Designing a minibinder for octaprenyl diphosphate synthase

A phenylalanine at the end of a helix is the landmark of this site on bacterial octaprenyl diphosphate synthase. Beside it stretches a mostly helical, leucine-rich surface, edged with arginines and lysines. The starting design is a 92-residue minibinder.

Target sequence: MNEALNAYLAEKKEWFDDQLPKLFDHASITPKLKNSMLYSIKAGGKRIRPILLFATLHSFGRDEKLGLKTALGLEMIHTYSLIHDDLPAMDNDTLRRGQPTNHVVYGDGTAVLAGDGLLTAAFQMVADDQRLDAAVRVALIGMLAKQQVRRVW

Starting binder: MTLEELRKKKKEAIRKLVESWKPVLKESEINPKDDNSFDVYDVVDALMDDDEDVTDPDDLYDLFDEILLALGMGAVIFGLSPVEEIEEIEKQ

Every structure and binding effect here is a computer prediction, not a measurement. Each mutant is built from, and compared with, the best design so far, called the incumbent. Replacements are always in the binder, and the residues they touch belong to the target.

Mutant 1 changes leucine 25 to valine, valine 43 to tryptophan and leucine 47 to methionine. The originals rest on Phe60, Ala55, and Ile48 and Leu52, respectively. Per the model, the trio probably leaves affinity unaltered, so the incumbent stays. Trp43 adds Leu5, Leu52, Thr56 and a hydrogen bond to Ser59, but Val25 only grazes Phe60 and Met47 loses Ile48. Gains and losses may cancel.

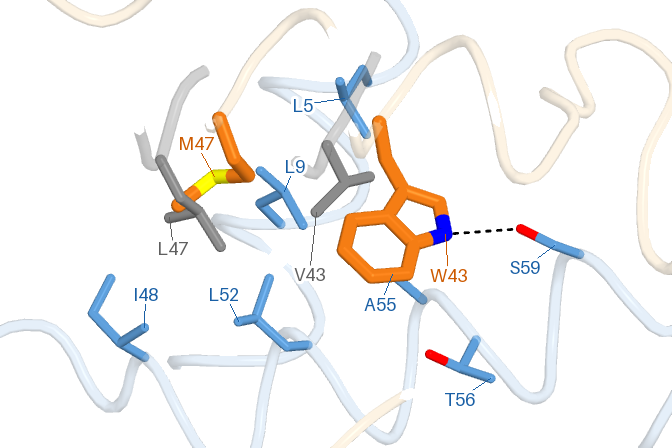
Valine 43 to tryptophan and leucine 47 to methionine near target Leu5, Ile48, Leu52 and Ser59, with old side chains gray, new ones orange and target residues blue. These views use one predicted model apiece and draw its polar contacts as dashes; the text counts only contacts that most of the models share.

Mutant 2 changes lysine 33 to valine, at a loop position with no lasting contact, and valine 76 to threonine, where valine touches Leu140 and Met143. Predicted affinity stands level with the incumbent's, and neither is kept. Val33 also finds no partner, while Thr76 retains only Leu140, suggesting that its Met143 contact is dispensable.

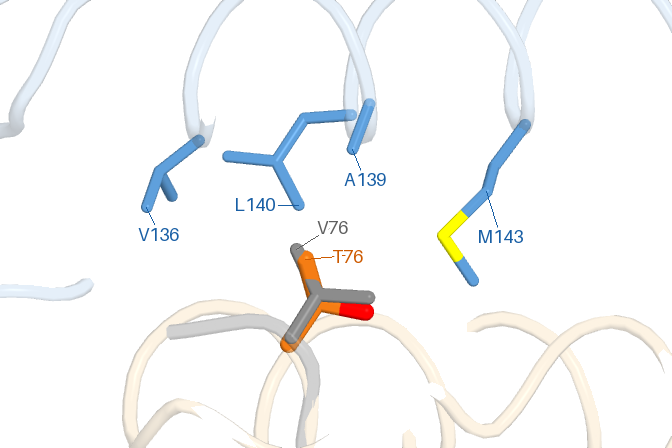
Valine 76 to threonine beside target Val136, Ala139, Leu140 and Met143.

Mutant 3 changes glutamate 29 to leucine, aspartate 42 to serine and leucine 71 to serine. The first two originals brush Phe60 and Leu5, respectively, while Leu71 lies against Thr56. The set hurts predicted binding and is dropped. Leu29 skims His58, Ser42 still brushes Leu5, and Ser71 hardly reaches Leu52 or Thr56. Lost hydrophobic bulk at 71 is a plausible cause, though not an isolated one.

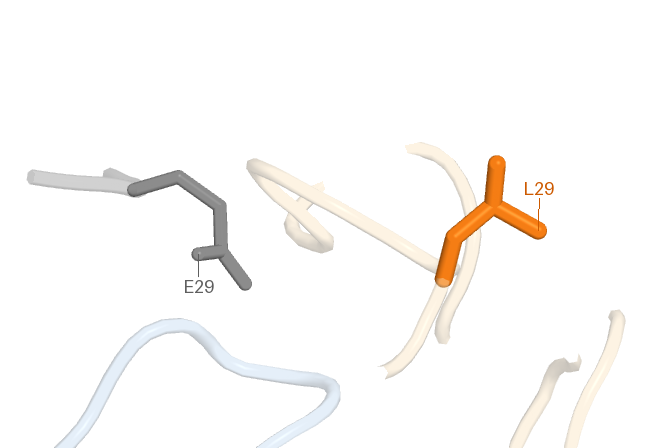
Glutamate 29 to leucine, with the old binder laid onto the new pose and no target residue near enough to draw.

Mutant 4 changes glutamate 87 to aspartate. The glutamate, in the fourth helix, leans on Lys146 and forms a salt bridge with it. Against the incumbent, this likely ties on binding and is set aside. The shorter acid gives up the packing but keeps the bridge, so length seems to matter little.

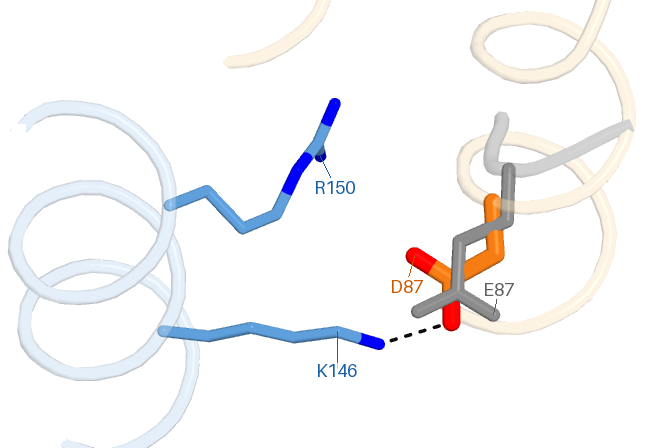
Glutamate 87 to aspartate beside target Lys146 and Arg150.

Mutant 5 changes phenylalanine 78 to methionine in the third helix, where the ring meets Phe60 and Arg62. Following this replacement, the binder is expected to hold the target more tightly, and it becomes the incumbent. Met78 keeps both partners and reaches Leu57 too. A flexible hydrophobic chain probably fits this corner better than a rigid ring.

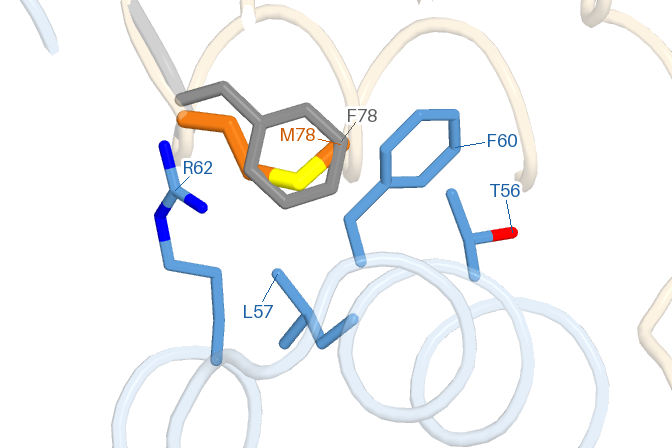
Phenylalanine 78 to methionine among target Thr56, Leu57, Phe60 and Arg62.

Mutant 6 changes phenylalanine 38 to valine and alanine 46 to phenylalanine. Phe38, in a loop, covers Ala4, Leu5 and Tyr8, while Ala46, in the second helix, scarcely reaches Leu5. Per the model, the pair probably boosts affinity, and both carry forward. Val38 keeps the same partners, Phe46 settles onto Leu5 and Leu9, and the binder's Val40 picks up Thr56. Fuller coverage of the target's first helix may explain the gain, but neither replacement is tested alone.

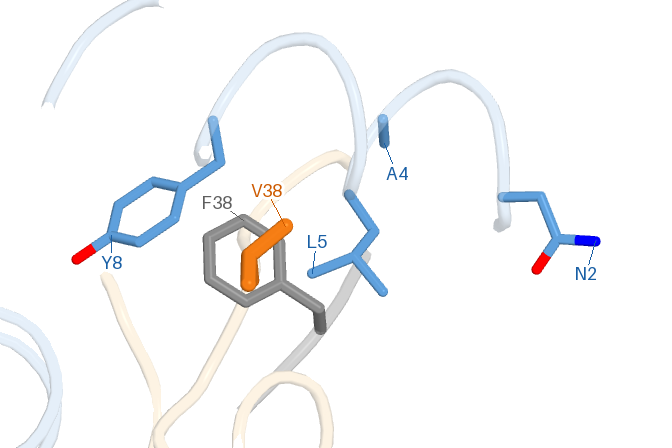
Phenylalanine 38 to valine beside target Asn2, Ala4, Leu5 and Tyr8.

Mutant 7 changes valine 40 to tryptophan. This second-helix valine nestles against Ala55, Thr56 and Ser59, and its backbone hydrogen-bonds to Ser59. Computed affinity falls below the incumbent's, so valine stays. Trp40 preserves the hydrogen bond but packs only against Ala55. The large ring probably cannot fit where a compact side chain sits snugly.

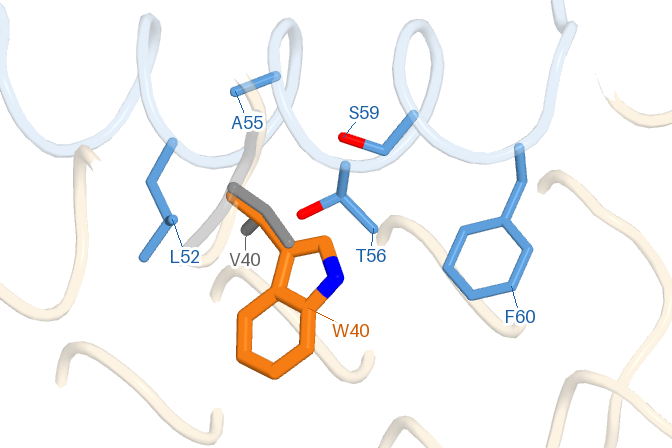
Valine 40 to tryptophan near target Ala55, Thr56, Ser59 and Phe60.

Mutant 8 changes valine 38 to arginine and methionine 78 to lysine. Val38 sits on Ala4, Leu5 and Tyr8, and Met78 on Leu57, Phe60 and Arg62. The pair badly hurts predicted binding and is discarded. The model cannot place this binder reliably, so there are no new contacts to read. Putting charges on two largely hydrophobic patches is probably costly, and Arg62 could repel the lysine, but their separate effects are unknown.

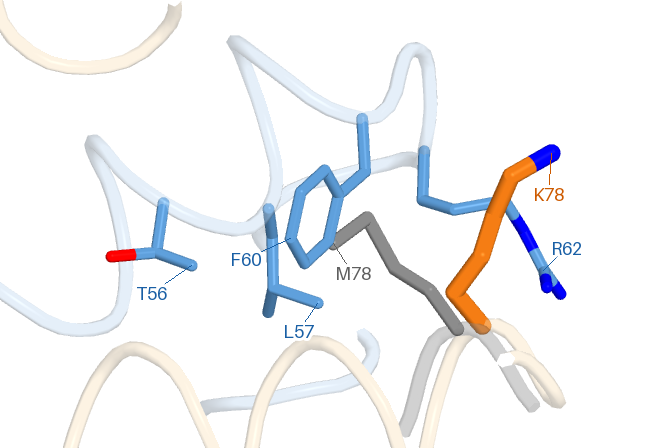
Methionine 78 to lysine, shown with target Thr56, Leu57, Phe60 and Arg62.

Mutant 9 changes glutamate 66 to aspartate, leucine 69 to tyrosine and glutamate 90 to leucine. The glutamates form salt bridges with Arg49 and Arg150, respectively, and Leu69 touches Leu74, Met143 and Gln147. Against the incumbent, this mutant likely wins on binding, and it takes over. Asp66 bridges both Arg49 and Arg151, Tyr69 keeps Met143 and Gln147, and Leu90 only grazes Arg150. Elsewhere on the binder, Asp65 now engages Gln147 and Arg150, Asp62 leans on Arg151, and Glu87 loses its Lys146 bridge. Better pairing of acids with the arginines may underlie the gain, though no single replacement can claim it.

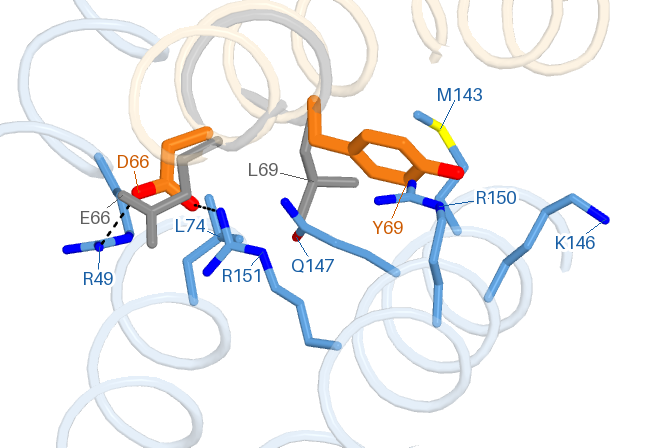
Leucine 69 to tyrosine and glutamate 66 to aspartate near target Arg49, Met143, Gln147 and Arg151.

Mutant 10 changes serine 37 to aspartate, alanine 70 to serine and methionine 73 to isoleucine. Ser37 has no stable partner, Ala70 touches Leu52, and Met73 sits among Thr70, Leu74, Leu140, Met143 and Leu144. The resulting binder is expected to bind about as tightly as the incumbent, which remains. Asp37 hydrogen-bonds to His58, Ser70 keeps Leu52, and Ile73 adds Leu53. The pocket around 73 apparently accepts either hydrophobic side chain.

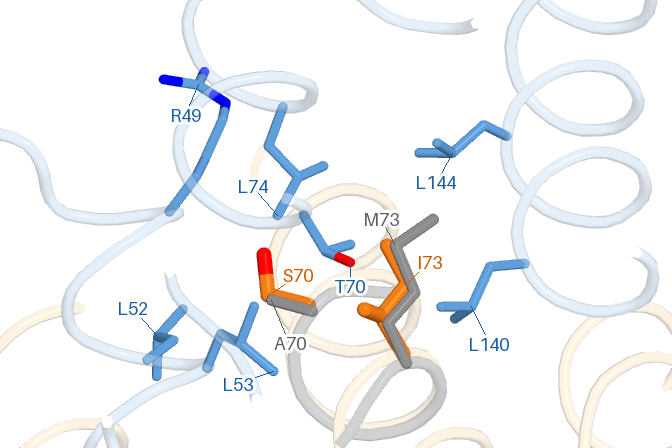
Methionine 73 to isoleucine and alanine 70 to serine among target Leu52, Leu53, Leu74 and Leu140.

Mutant 11 changes valine 43 to isoleucine, aspartate 62 to serine and valine 76 to lysine. Val43 now touches Tyr8, Leu9 and Leu52, Asp62 rests on Arg151 with a backbone hydrogen bond, and Val76 meets Leu140. Per the model, affinity probably does not move, so none is kept. Ile43 has the same partners, and Ser62 retains the hydrogen bond, which needs no particular side chain. Lys76 spreads across Val136, Ala139, Leu140 and Met143 without evident benefit.

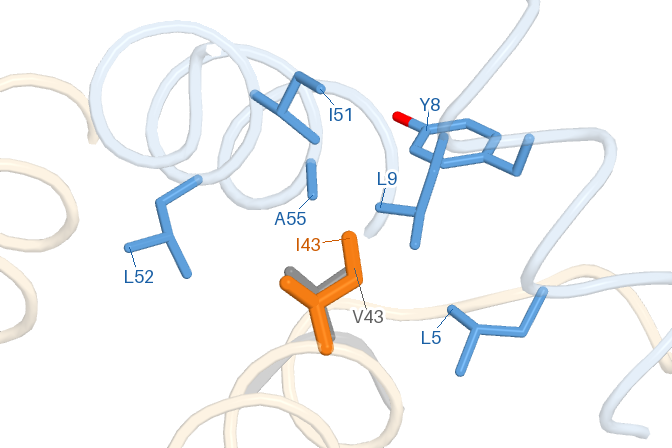
Valine 43 to isoleucine beside target Tyr8, Leu9 and Leu52.

Mutant 12 changes isoleucine 30 to leucine and valine 76 to lysine. The originals contact Phe60 and Leu140, respectively. Modelled affinity stands level with that of the incumbent, which holds its place. Leu30 adds Ser59, and Lys76 again stretches over its wider patch. These may be peripheral contacts that contribute little.

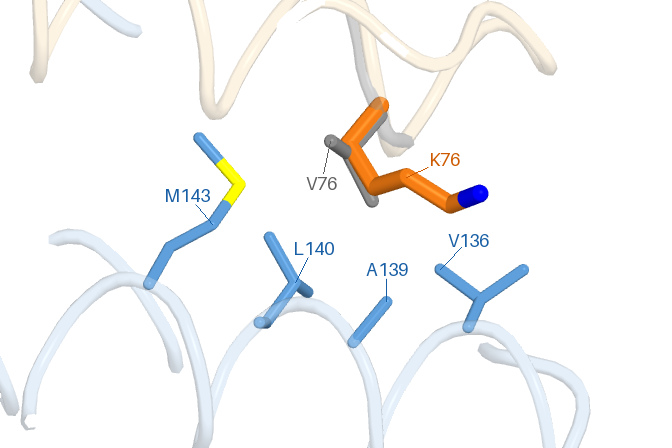
Valine 76 to lysine near target Val136, Ala139, Leu140 and Met143.

Mutant 13 changes only isoleucine 30 to leucine, at the loop position resting on Phe60. It makes no real difference to predicted binding and is not adopted. Leucine touches Ser59 as well as Phe60, but the two isomers probably cover the ring about equally well.

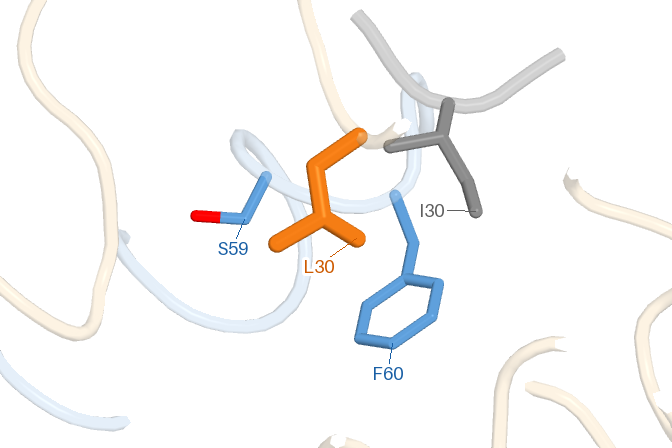
Isoleucine 30 to leucine beside target Ser59 and Phe60.

Mutant 14 changes phenylalanine 46 to leucine and glutamate 87 to aspartate. Phe46 covers Leu5 and Leu9, while Glu87 leans on Lys146 and bridges to Arg150. Against the incumbent, the pair likely ties and is left behind. Leu46 holds only Leu5, and Asp87 bridges both Lys146 and Arg150. Either the effects offset each other or both are small.

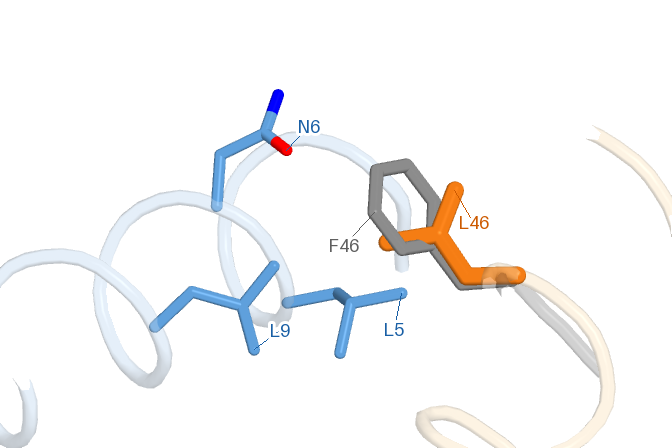
Phenylalanine 46 to leucine near target Leu5, Asn6 and Leu9.

Mutant 15 changes glutamate 87 to lysine, reversing the charge that sits against Lys146 and pairs with Arg150. The binder is expected to bind about as tightly as before, so glutamate stays. Lys87 makes no lasting contact, and the binder also loses Asp62's packing on Arg151 and Asp65's hydrogen bond to Gln147. The contacts do not explain the tie, though exposed salt bridges are often worth little.

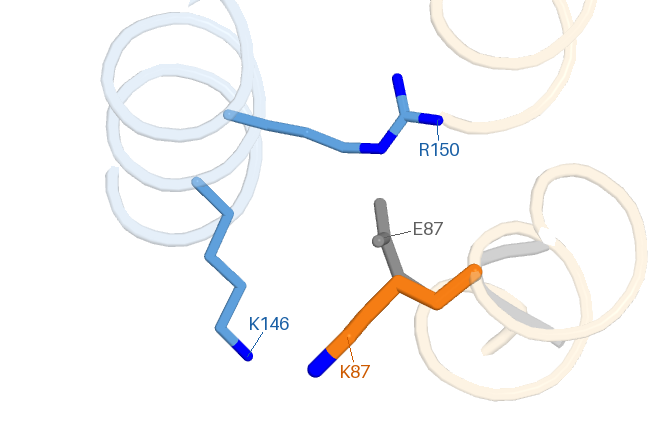
Glutamate 87 to lysine near target Lys146 and Arg150.

Mutant 16 changes only valine 76 to lysine, where valine touches Leu140. Per the model, this probably does not alter affinity, and the incumbent stands. Lysine again reaches Val136, Ala139, Leu140 and Met143, perhaps laying its hydrocarbon stem on them while its charge stays in water. Since threonine is tolerated too, this position looks permissive.

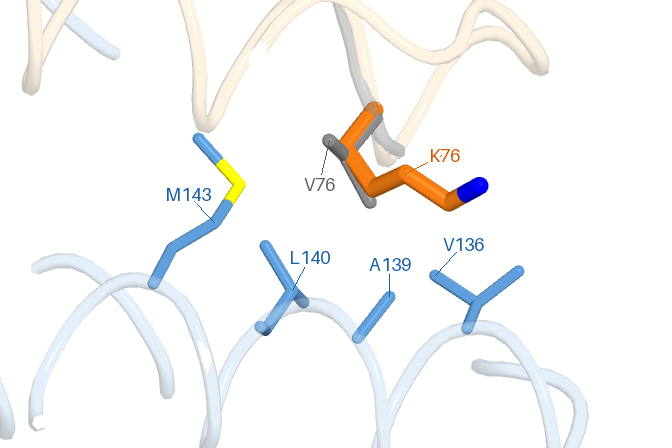
Valine 76 to lysine alongside target Val136, Ala139, Leu140 and Met143.

The best design overall is mutant 9, predicted to bind far better than the start. It carries Val38, Phe46, Asp66, Tyr69, Met78 and Leu90, and its modelled interface is a confident one.

Final binder: MTLEELRKKKKEAIRKLVESWKPVLKESEINPKDDNSVDVYDVVDFLMDDDEDVTDPDDLYDLFDDILYALGMGAVIMGLSPVEEIEEILKQ

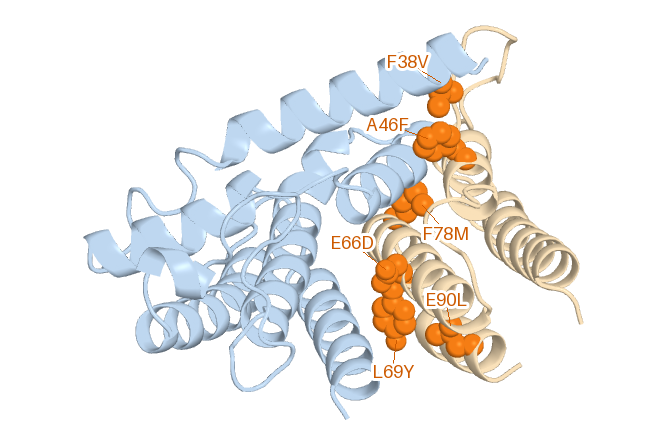
The final complex, with the target pale blue, the binder pale orange and side chains that differ from the start as orange spheres.

What does this target want? The predictions favor broad hydrophobic coverage with well-fitted side chains. The target's Phe60 is surrounded by binder residues 18, 21, 22, 25, 30 and 78, with methionine preferred to phenylalanine at 78. Its first helix suits valine at 38 paired with a large hydrophobic residue at 46. Binder position 40 favors compact valine against Ala55, Thr56 and Ser59, while hydrophobic residues at 43, 47 and 67 cover Leu52, and those at 73 and 77 cover the patch around Leu140.

At the charged edge, the favored design sets aspartates 65 and 66 against the target's Arg49, Arg150 and Arg151, with Tyr69 on Met143 and Gln147. Binder positions 76 and 87 appear forgiving, and extra contacts there bring no predicted gain. The predictions argue against tryptophan at 40, against positive charges at 38 and 78 together, and, more tentatively, against shrinking Leu71 to serine.